Interviewer: The target is a DinB-like domain-containing protein from Bacillaceae: MDHHEQVRQQLIKSVSGLSDEQLNTRAAKGSWTIAQVLEHLYLIETSIAAMIAHTVKHGESQPVEEKPIHLTVDRSKKVEAPDFARPDNRFFTRHELEEKLHQSRQRLRQITEQANPADLEAKSFPHPIFGPLNLKQWVEFVGYHEQRHLAQIEEIKAQLP

The starting minibinder is: MSERERKLREAFRRMEEFVRRYRREHGLEGFEEDEEEVERLFRFLFRDPAALFFYLVALAVFFDDDPEAQRAMMELLRLRRQ

Structure prediction before any mutation:
């Protein structure tokens, strides 16, 4: 099973026992709620899928080297993202968020399965730290980014009453 | 070049300094862009508003405790809107 699929299974399992109220509880001043973390994951996966679809259609082929994308997982500083990256501060139900996450994952799968495999290896768009990532590497990034936020969710869960 | 574009390029350059520092500290100097690649990146980010936003969200993962880097990112977003 691909890494990003394994992480998604762990993510859904991690939140499956939480009430809607717990998902929307701010455990500490200035921290995200679990619902905000899940909404953020939806937005990023949706954005990456859109960029992949665009790049399949319009991107140029160029070789890219292996990148240490796993560095994305590191949460050694445990500080929240800046305000411009903070999801809306509204109430989300678990059902709503799980449906969104299902839809974004299905879109990612559809785009990657329908694309020419050679394009997934050869076409790229820029990552700010690693430079251009090919489209397979971007799918790998989805997994590591989600893994980073799964750790954040576990931290928030430990602070819930 | 317009006043707005001049400010965009200045803010972009400041952001790139934080990227270069992170790369140096982590042995990632091999990913440094040449001047032509930086210009193409700038044009890519400012052609499509979604591209800039996504790029900055990905960058923020690495600078969440650096208020100067965050101000540079916010300035780019503000200038993109007008």
């Amino acid at each position: 099973m691909d890494h990003h699929e394994q992480v998604r299974q762990q993510l859904i399992k991690s939140v499956s026992g939480l009430s809607d109220e717990q998902l929307n509880t701010r455990a500490a001043k200035g921290s995200w709620t679990i619902a905000q973390v899940l909404e953020h994951l939806y937005l990023i996966e949706t954005s990456i899928a859109a960029m992949i679809a665009h790049t399949v259609k319009h991107g140029e082929s160029q070789p890219v080297e292996e990148k240490p994308i796993h560095l994305t997982v590191d949460r050694s500083k445990k500080v929240e993202a800046p305000d411009f990256a903070r999801p809306d501060n509204r109430f989300f139900t678990r059902h709503e968020l799980e449906e969104k996450l299902h839809q974004s994952r299905q879109r990612l799968r559809q785009i990657t399965e329908q694309a020419n495999p050679a394009d997934l290896e050869a076409k790229s768009f820029p990552h700010p730290i690693f430079g251009p990532l090919n489209l397979k590497q971007w799918v790998e990034f989805v997994g590591y980014h989600e893994q980073r936020h799964l750790a954040q969710i576990e931290e928030i869960k430990a602070q819930l009453p | 070049m317009s006043e707005r574009e001049r400010k965009l390029r200045e803010a972009f350059r400041r952001m790139e300094e934080f990227v270069r520092r992170y790369r140096r500290e982590h042995g990632l100097e091999g990913f440094e862009e040449d001047e032509e690649e930086v210009e193409r990146l700038f044009r890519f980010l400012f052609r499509d508003p979604a591209a800039l936003f996504f790029y900055l969200v990905a960058l923020a993962v690495f600078f969440d405790d650096d208020p100067e880097a965050q101000r540079a990112m916010m300035e780019l977003l503000r200038l993109r809107r007008q």

Where do they meet?

Designer: Binder helix 3 lies across the target's I44, I48 and P126–F130 stretch, and reaches R148. Helices 1 and 2 also touch that stretch, while helix 4 covers the target's P82 and F84. Every structure and outcome here is computed, not measured.

Interviewer: The first trial pairs Y22→R with L28→F. Binder Y22 rests on target I129; L28 grazes P68, L71 and I129. What happens to complex formation?

Designer: It is predicted to be strongly disfavoured, with no reliable pose. A charged arginine may suit I129 poorly, but either mutation could be responsible.

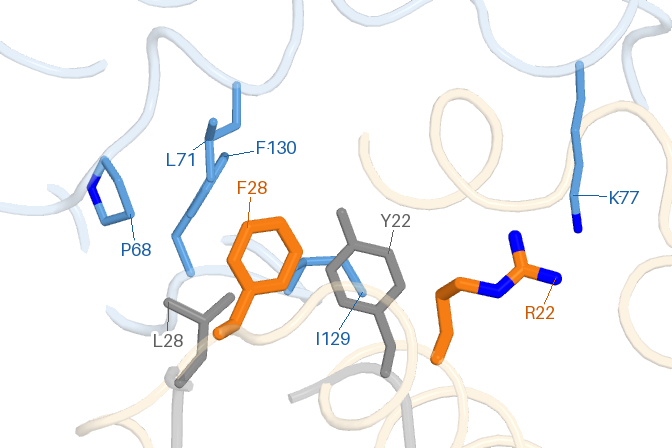
Y22→R and L28→F near target P68, L71 and I129, with old side chains gray, new ones orange and target residues blue. Dashes in these pictures mark polar contacts in a single prediction; the description keeps to bonds found in a majority of the models.

Interviewer: Take D64→H and D65→Y. In this binder loop, D64 forms a salt bridge with target R148, and both aspartates touch V79, with D65 also against K77. Stronger or weaker?

Designer: Weaker, the model suggests. H64 keeps target V79 but loses the salt bridge, and Y65 shifts to E80. Removing negative charge near arginine and lysine plausibly costs attraction.

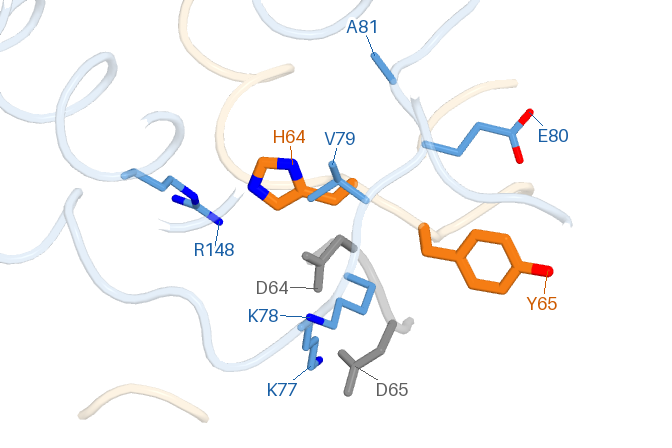
D64→H and D65→Y with target K77, V79, E80 and R148.

Interviewer: How would you categorise R23→F with Q70→I? Binder R23 hydrogen-bonds to the backbone of target P128 and I129; Q70 meets P82.

Designer: Sharply affinity-reducing in the prediction, and the binder has no dependable placement. Phenylalanine's side chain cannot make those hydrogen bonds, though Q70→I may contribute.

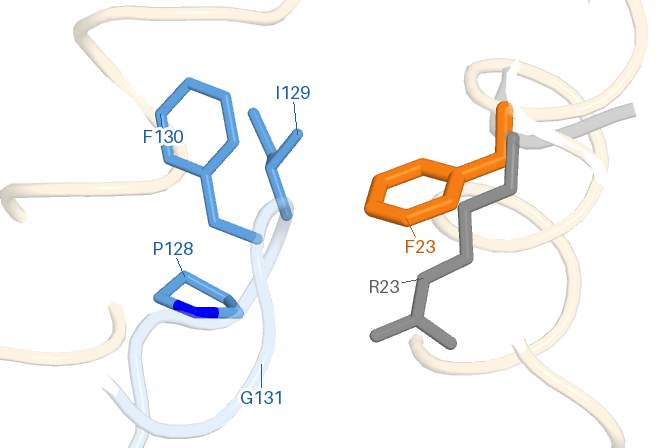
R23→F beside target P128, I129 and F130.

Interviewer: R23→Y with D64→V changes that backbone-bonding arginine and the binder's partner for target R148. Does the complex benefit?

Designer: Its formation is predicted to be heavily disfavoured, without a trustworthy pose. Polar links at separate parts of the interface are probably lost together.

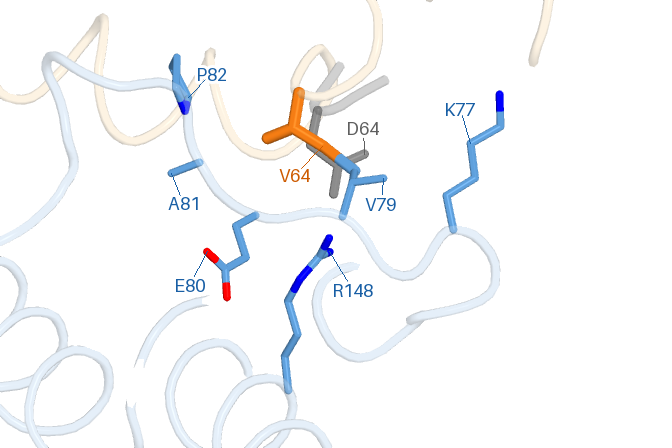
D64→V near target K77, V79 and R148.

Interviewer: In binder helix 3, Y55 lies along target P126, H127 and P128, and A58 touches P128. Do Y55→I and A58→G make a stronger or weaker candidate?

Designer: Much weaker, by prediction; no convincing arrangement emerges. Aromatic rings sit well against prolines, and glycine loosens helices, so both mutations could undermine this patch.

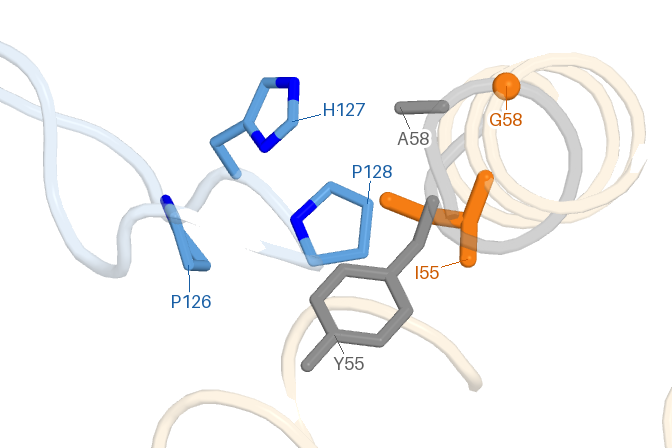
Y55→I and A58→G against target P126, H127 and P128.

Interviewer: Binder V61, in the same helix, leans on target R148 and hydrogen-bonds to it through the backbone. Which category fits V61→D?

Designer: Predicted affinity-enhancing, and it becomes the parent, the design that further mutations build on. D61 keeps the backbone bond and adds a hydrogen bond to target H145. With histidines and an arginine nearby, this spot probably suits a carboxylate better than valine.

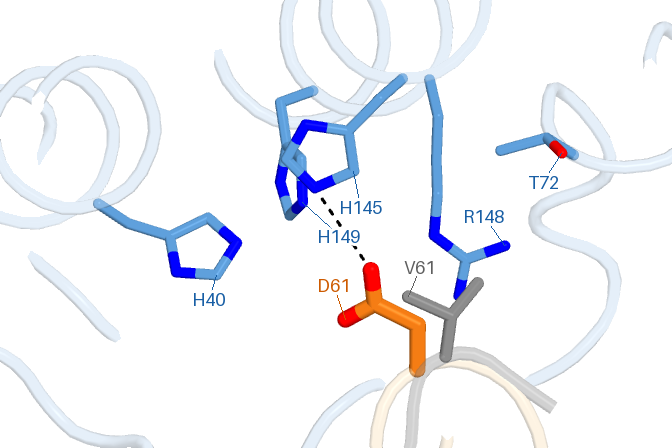
V61→D among target H40, H145, R148 and H149.

Interviewer: What do V19→Y and F63→E do to complex formation? Binder V19 only brushes target P128 and I129, and F63 brushes I129.

Designer: It is predicted to be strongly disfavoured, and the pose is uncertain. Such light contacts don't explain that. Extra bulk or a buried charge might disturb the binder's own fold.

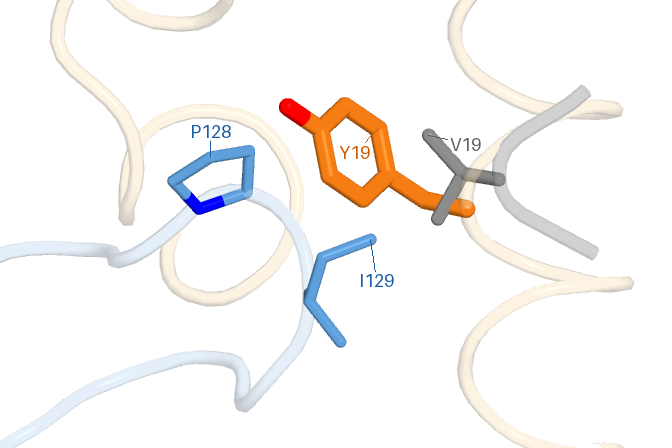
V19→Y near target P128 and I129, with the variant laid onto the parent's pose.

Interviewer: M74 in binder helix 4 rests against target F84. Is M74→R stronger or weaker?

Designer: Neither; it is modelled as equivalent, so the parent stays. R74 still touches F84, perhaps because arginine's long stem can stand in for methionine.

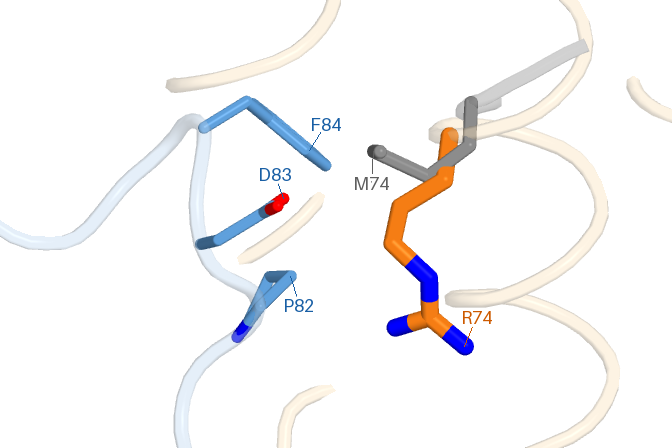
M74→R with target P82, D83 and F84.

Interviewer: Categorise R23→H with L28→W. Binder R23 bonds to the target's P128 and I129 backbone, and L28 now contacts L71.

Designer: Affinity-neutral in the prediction, so neither is kept. H23 retains the bond to I129, and W28 spreads over target P68, L71, I129 and F130, while binder F31 loses K67 and P68. Gains and losses may cancel. A large ring can evidently fit at 28, which casts some suspicion on Y22→R earlier.

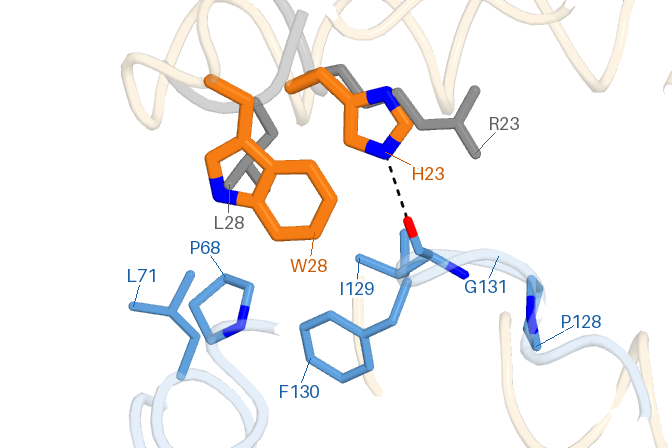
R23→H and L28→W with target P68, L71, I129 and F130.

Interviewer: Now R23→K, at that same hydrogen-bonding position, with F44→V. F44 in binder helix 2 covers target M51, F125 and P126. How does complex formation fare?

Designer: It is predicted to be greatly disfavoured. K23 touches target I129 without the backbone bonds, and V44 makes no lasting contact. Positive charge alone appears not to reproduce arginine's bonding, and valine is probably too short, but their shares are unknown.

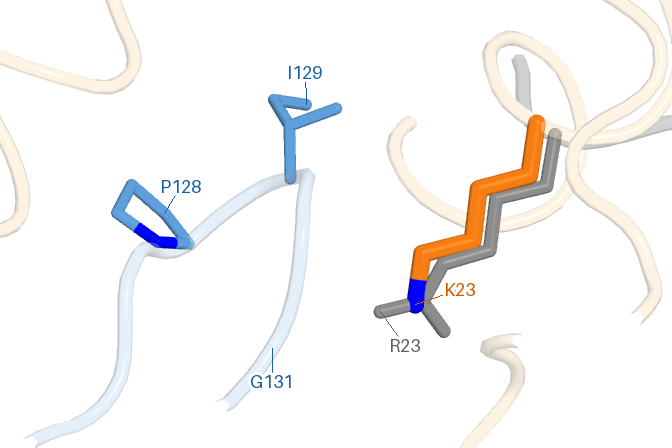
R23→K beside target P128, I129 and G131.

Interviewer: Binder V57 touches target I44 and F84, and M73 touches F84. Are V57→L and M73→L a stronger or weaker combination?

Designer: Neither, by prediction, and the parent stands. L57 keeps target I44 and trades F84 for A85; L73 stays on F84. Similar nonpolar side chains seem to do similar work here.

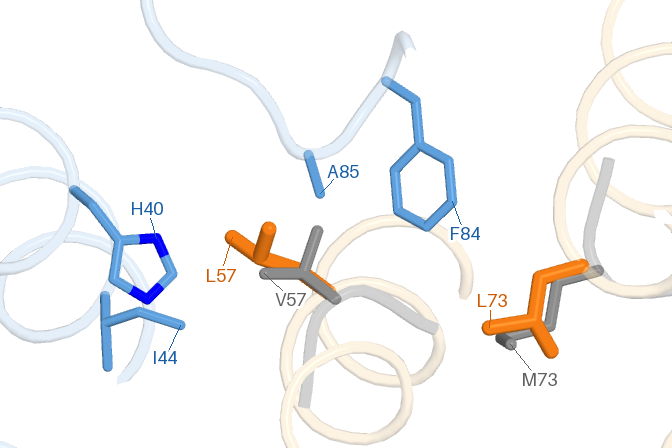
V57→L and M73→L with target I44, F84 and A85.

Interviewer: Where do F44→L and L59→I fall? Binder F44 covers target M51, F125 and P126, while L59 meets P128 and I129.

Designer: Strongly affinity-reducing, as computed, with no credible pose. Both variants lacking the F44 ring fare badly, suggesting that it matters. Each carries another mutation, though, and isoleucine's branching near the backbone could strain helix 3.

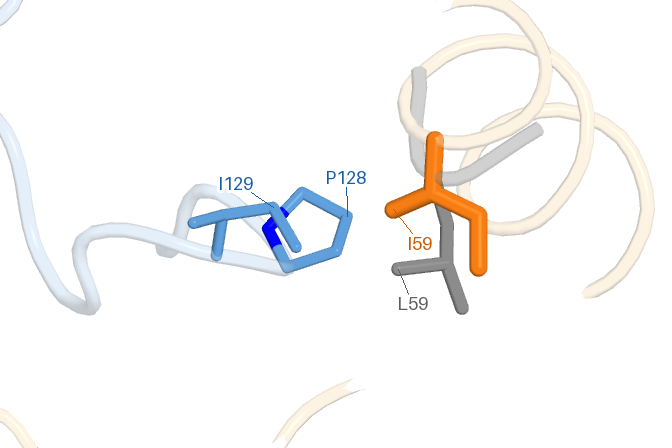
L59→I next to target P128 and I129.

Interviewer: Consider F54→L with L59→D. Binder F54 nestles among target I44, S47, I48, F125 and W138, and L59 lies on P128 and I129. Is complex formation helped?

Designer: It is predicted to be severely disfavoured. L54 keeps most neighbours, exchanging target W138 for M51, while D59 loses steady contact. A charge likely suits that nonpolar spot poorly, and the missing ring may add to the cost.

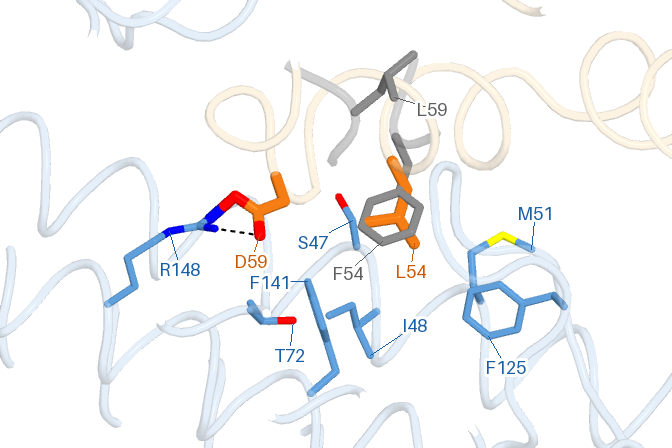
F54→L and L59→D, with target S47, I48, M51 and F125.

Interviewer: Binder loop residue F31 contacts target K67, P68 and F130, and A58 touches P128. Stronger or weaker with F31→L and A58→M?

Designer: Much stronger, the prediction says, and both enter the parent. L31 keeps K67 and F130 but releases P68. M58 keeps P128 and reaches target I44 and F141, apparently filling space that alanine leaves empty. That is the likelier explanation, although no trial separates the mutations.

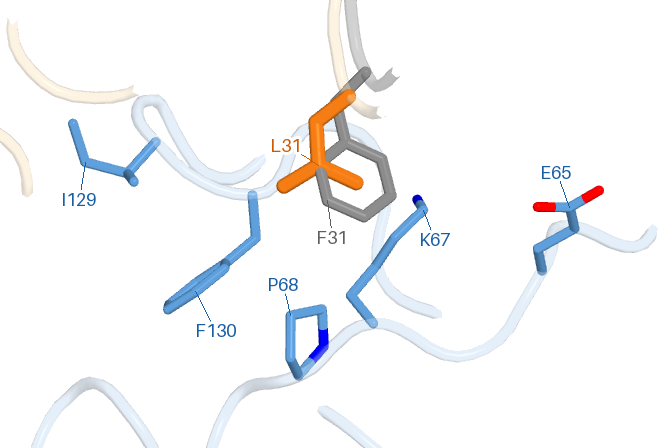
F31→L with target K67, P68 and F130.

Interviewer: Categorise V57→M with L59→A. In this parent, binder V57 touches target F84, and L59 touches P128 and I129.

Designer: Predicted affinity-enhancing; both are carried forward. M57 spans target I44 and F84. A59 keeps only P128, while binder F63 settles against I129. Perhaps methionine adds reach as helix-friendly alanine makes room, something isoleucine and aspartate may not offer. Neither earns the credit alone.

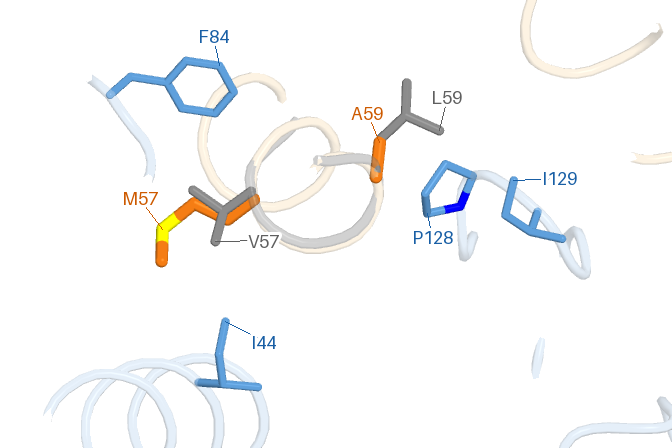
V57→M and L59→A with target I44, F84, P128 and I129.

Interviewer: E37 in binder helix 2 has no persistent target contact. What does E37→Q do to complex formation?

Designer: It is predicted to leave it essentially unaffected, and the parent stays. Q37 also sits clear of the target, so the charge probably matters little.

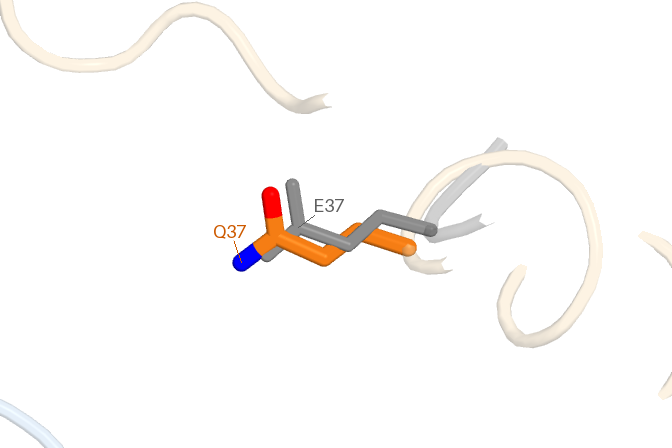
E37→Q, with no target residue close enough to be drawn.

Interviewer: Which design comes out best overall?

Designer: The one carrying F31→L, V57→M, A58→M, L59→A and V61→D. It is predicted to bind far better than the start, with a confidently modelled interface: MSERERKLREAFRRMEEFVRRYRREHGLEGLEEDEEEVERLFRFLFRDPAALFFYLMMAADFFDDDPEAQRAMMELLRLRRQ

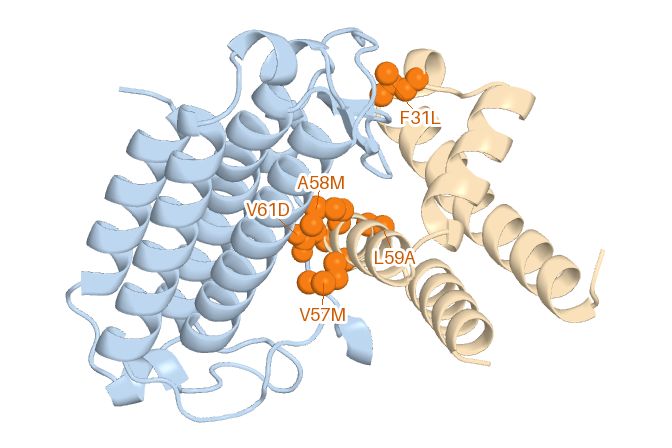
The final complex, target pale blue and binder pale orange, with side chains that differ from the start as orange spheres.

Interviewer: What does this target want from a binder?

Designer: The predictions favour a nonpolar helix 3 face with a precisely placed acid. Binder F54 sits against target I48, M51, F125 and W138. Long, flexible methionines at 57 and 58 reach target I44, with M57 also on F84 and M58 on P128, W138 and F141. Binder D61, the only mutation that helps when tried alone, ends up hydrogen-bonded to target H40, H145 and H149, and through its backbone to R148.

Around the target's P126–F130 stretch, they favour keeping the binder's rings at 22, 44, 55, 62 and 63, a hydrogen-bond donor such as arginine at 23, and alanine at 59 alongside M57. Leucine serves at 31. Helix 4 covers target F84 with nonpolar side chains, though arginine is tolerated at 74.

They argue against shrinking F44, F54 or Y55, putting glycine at 58 or an acid at 59 or 63, and removing the aspartates at 64 and 65. Those warnings come from paired mutations, so each is less certain individually.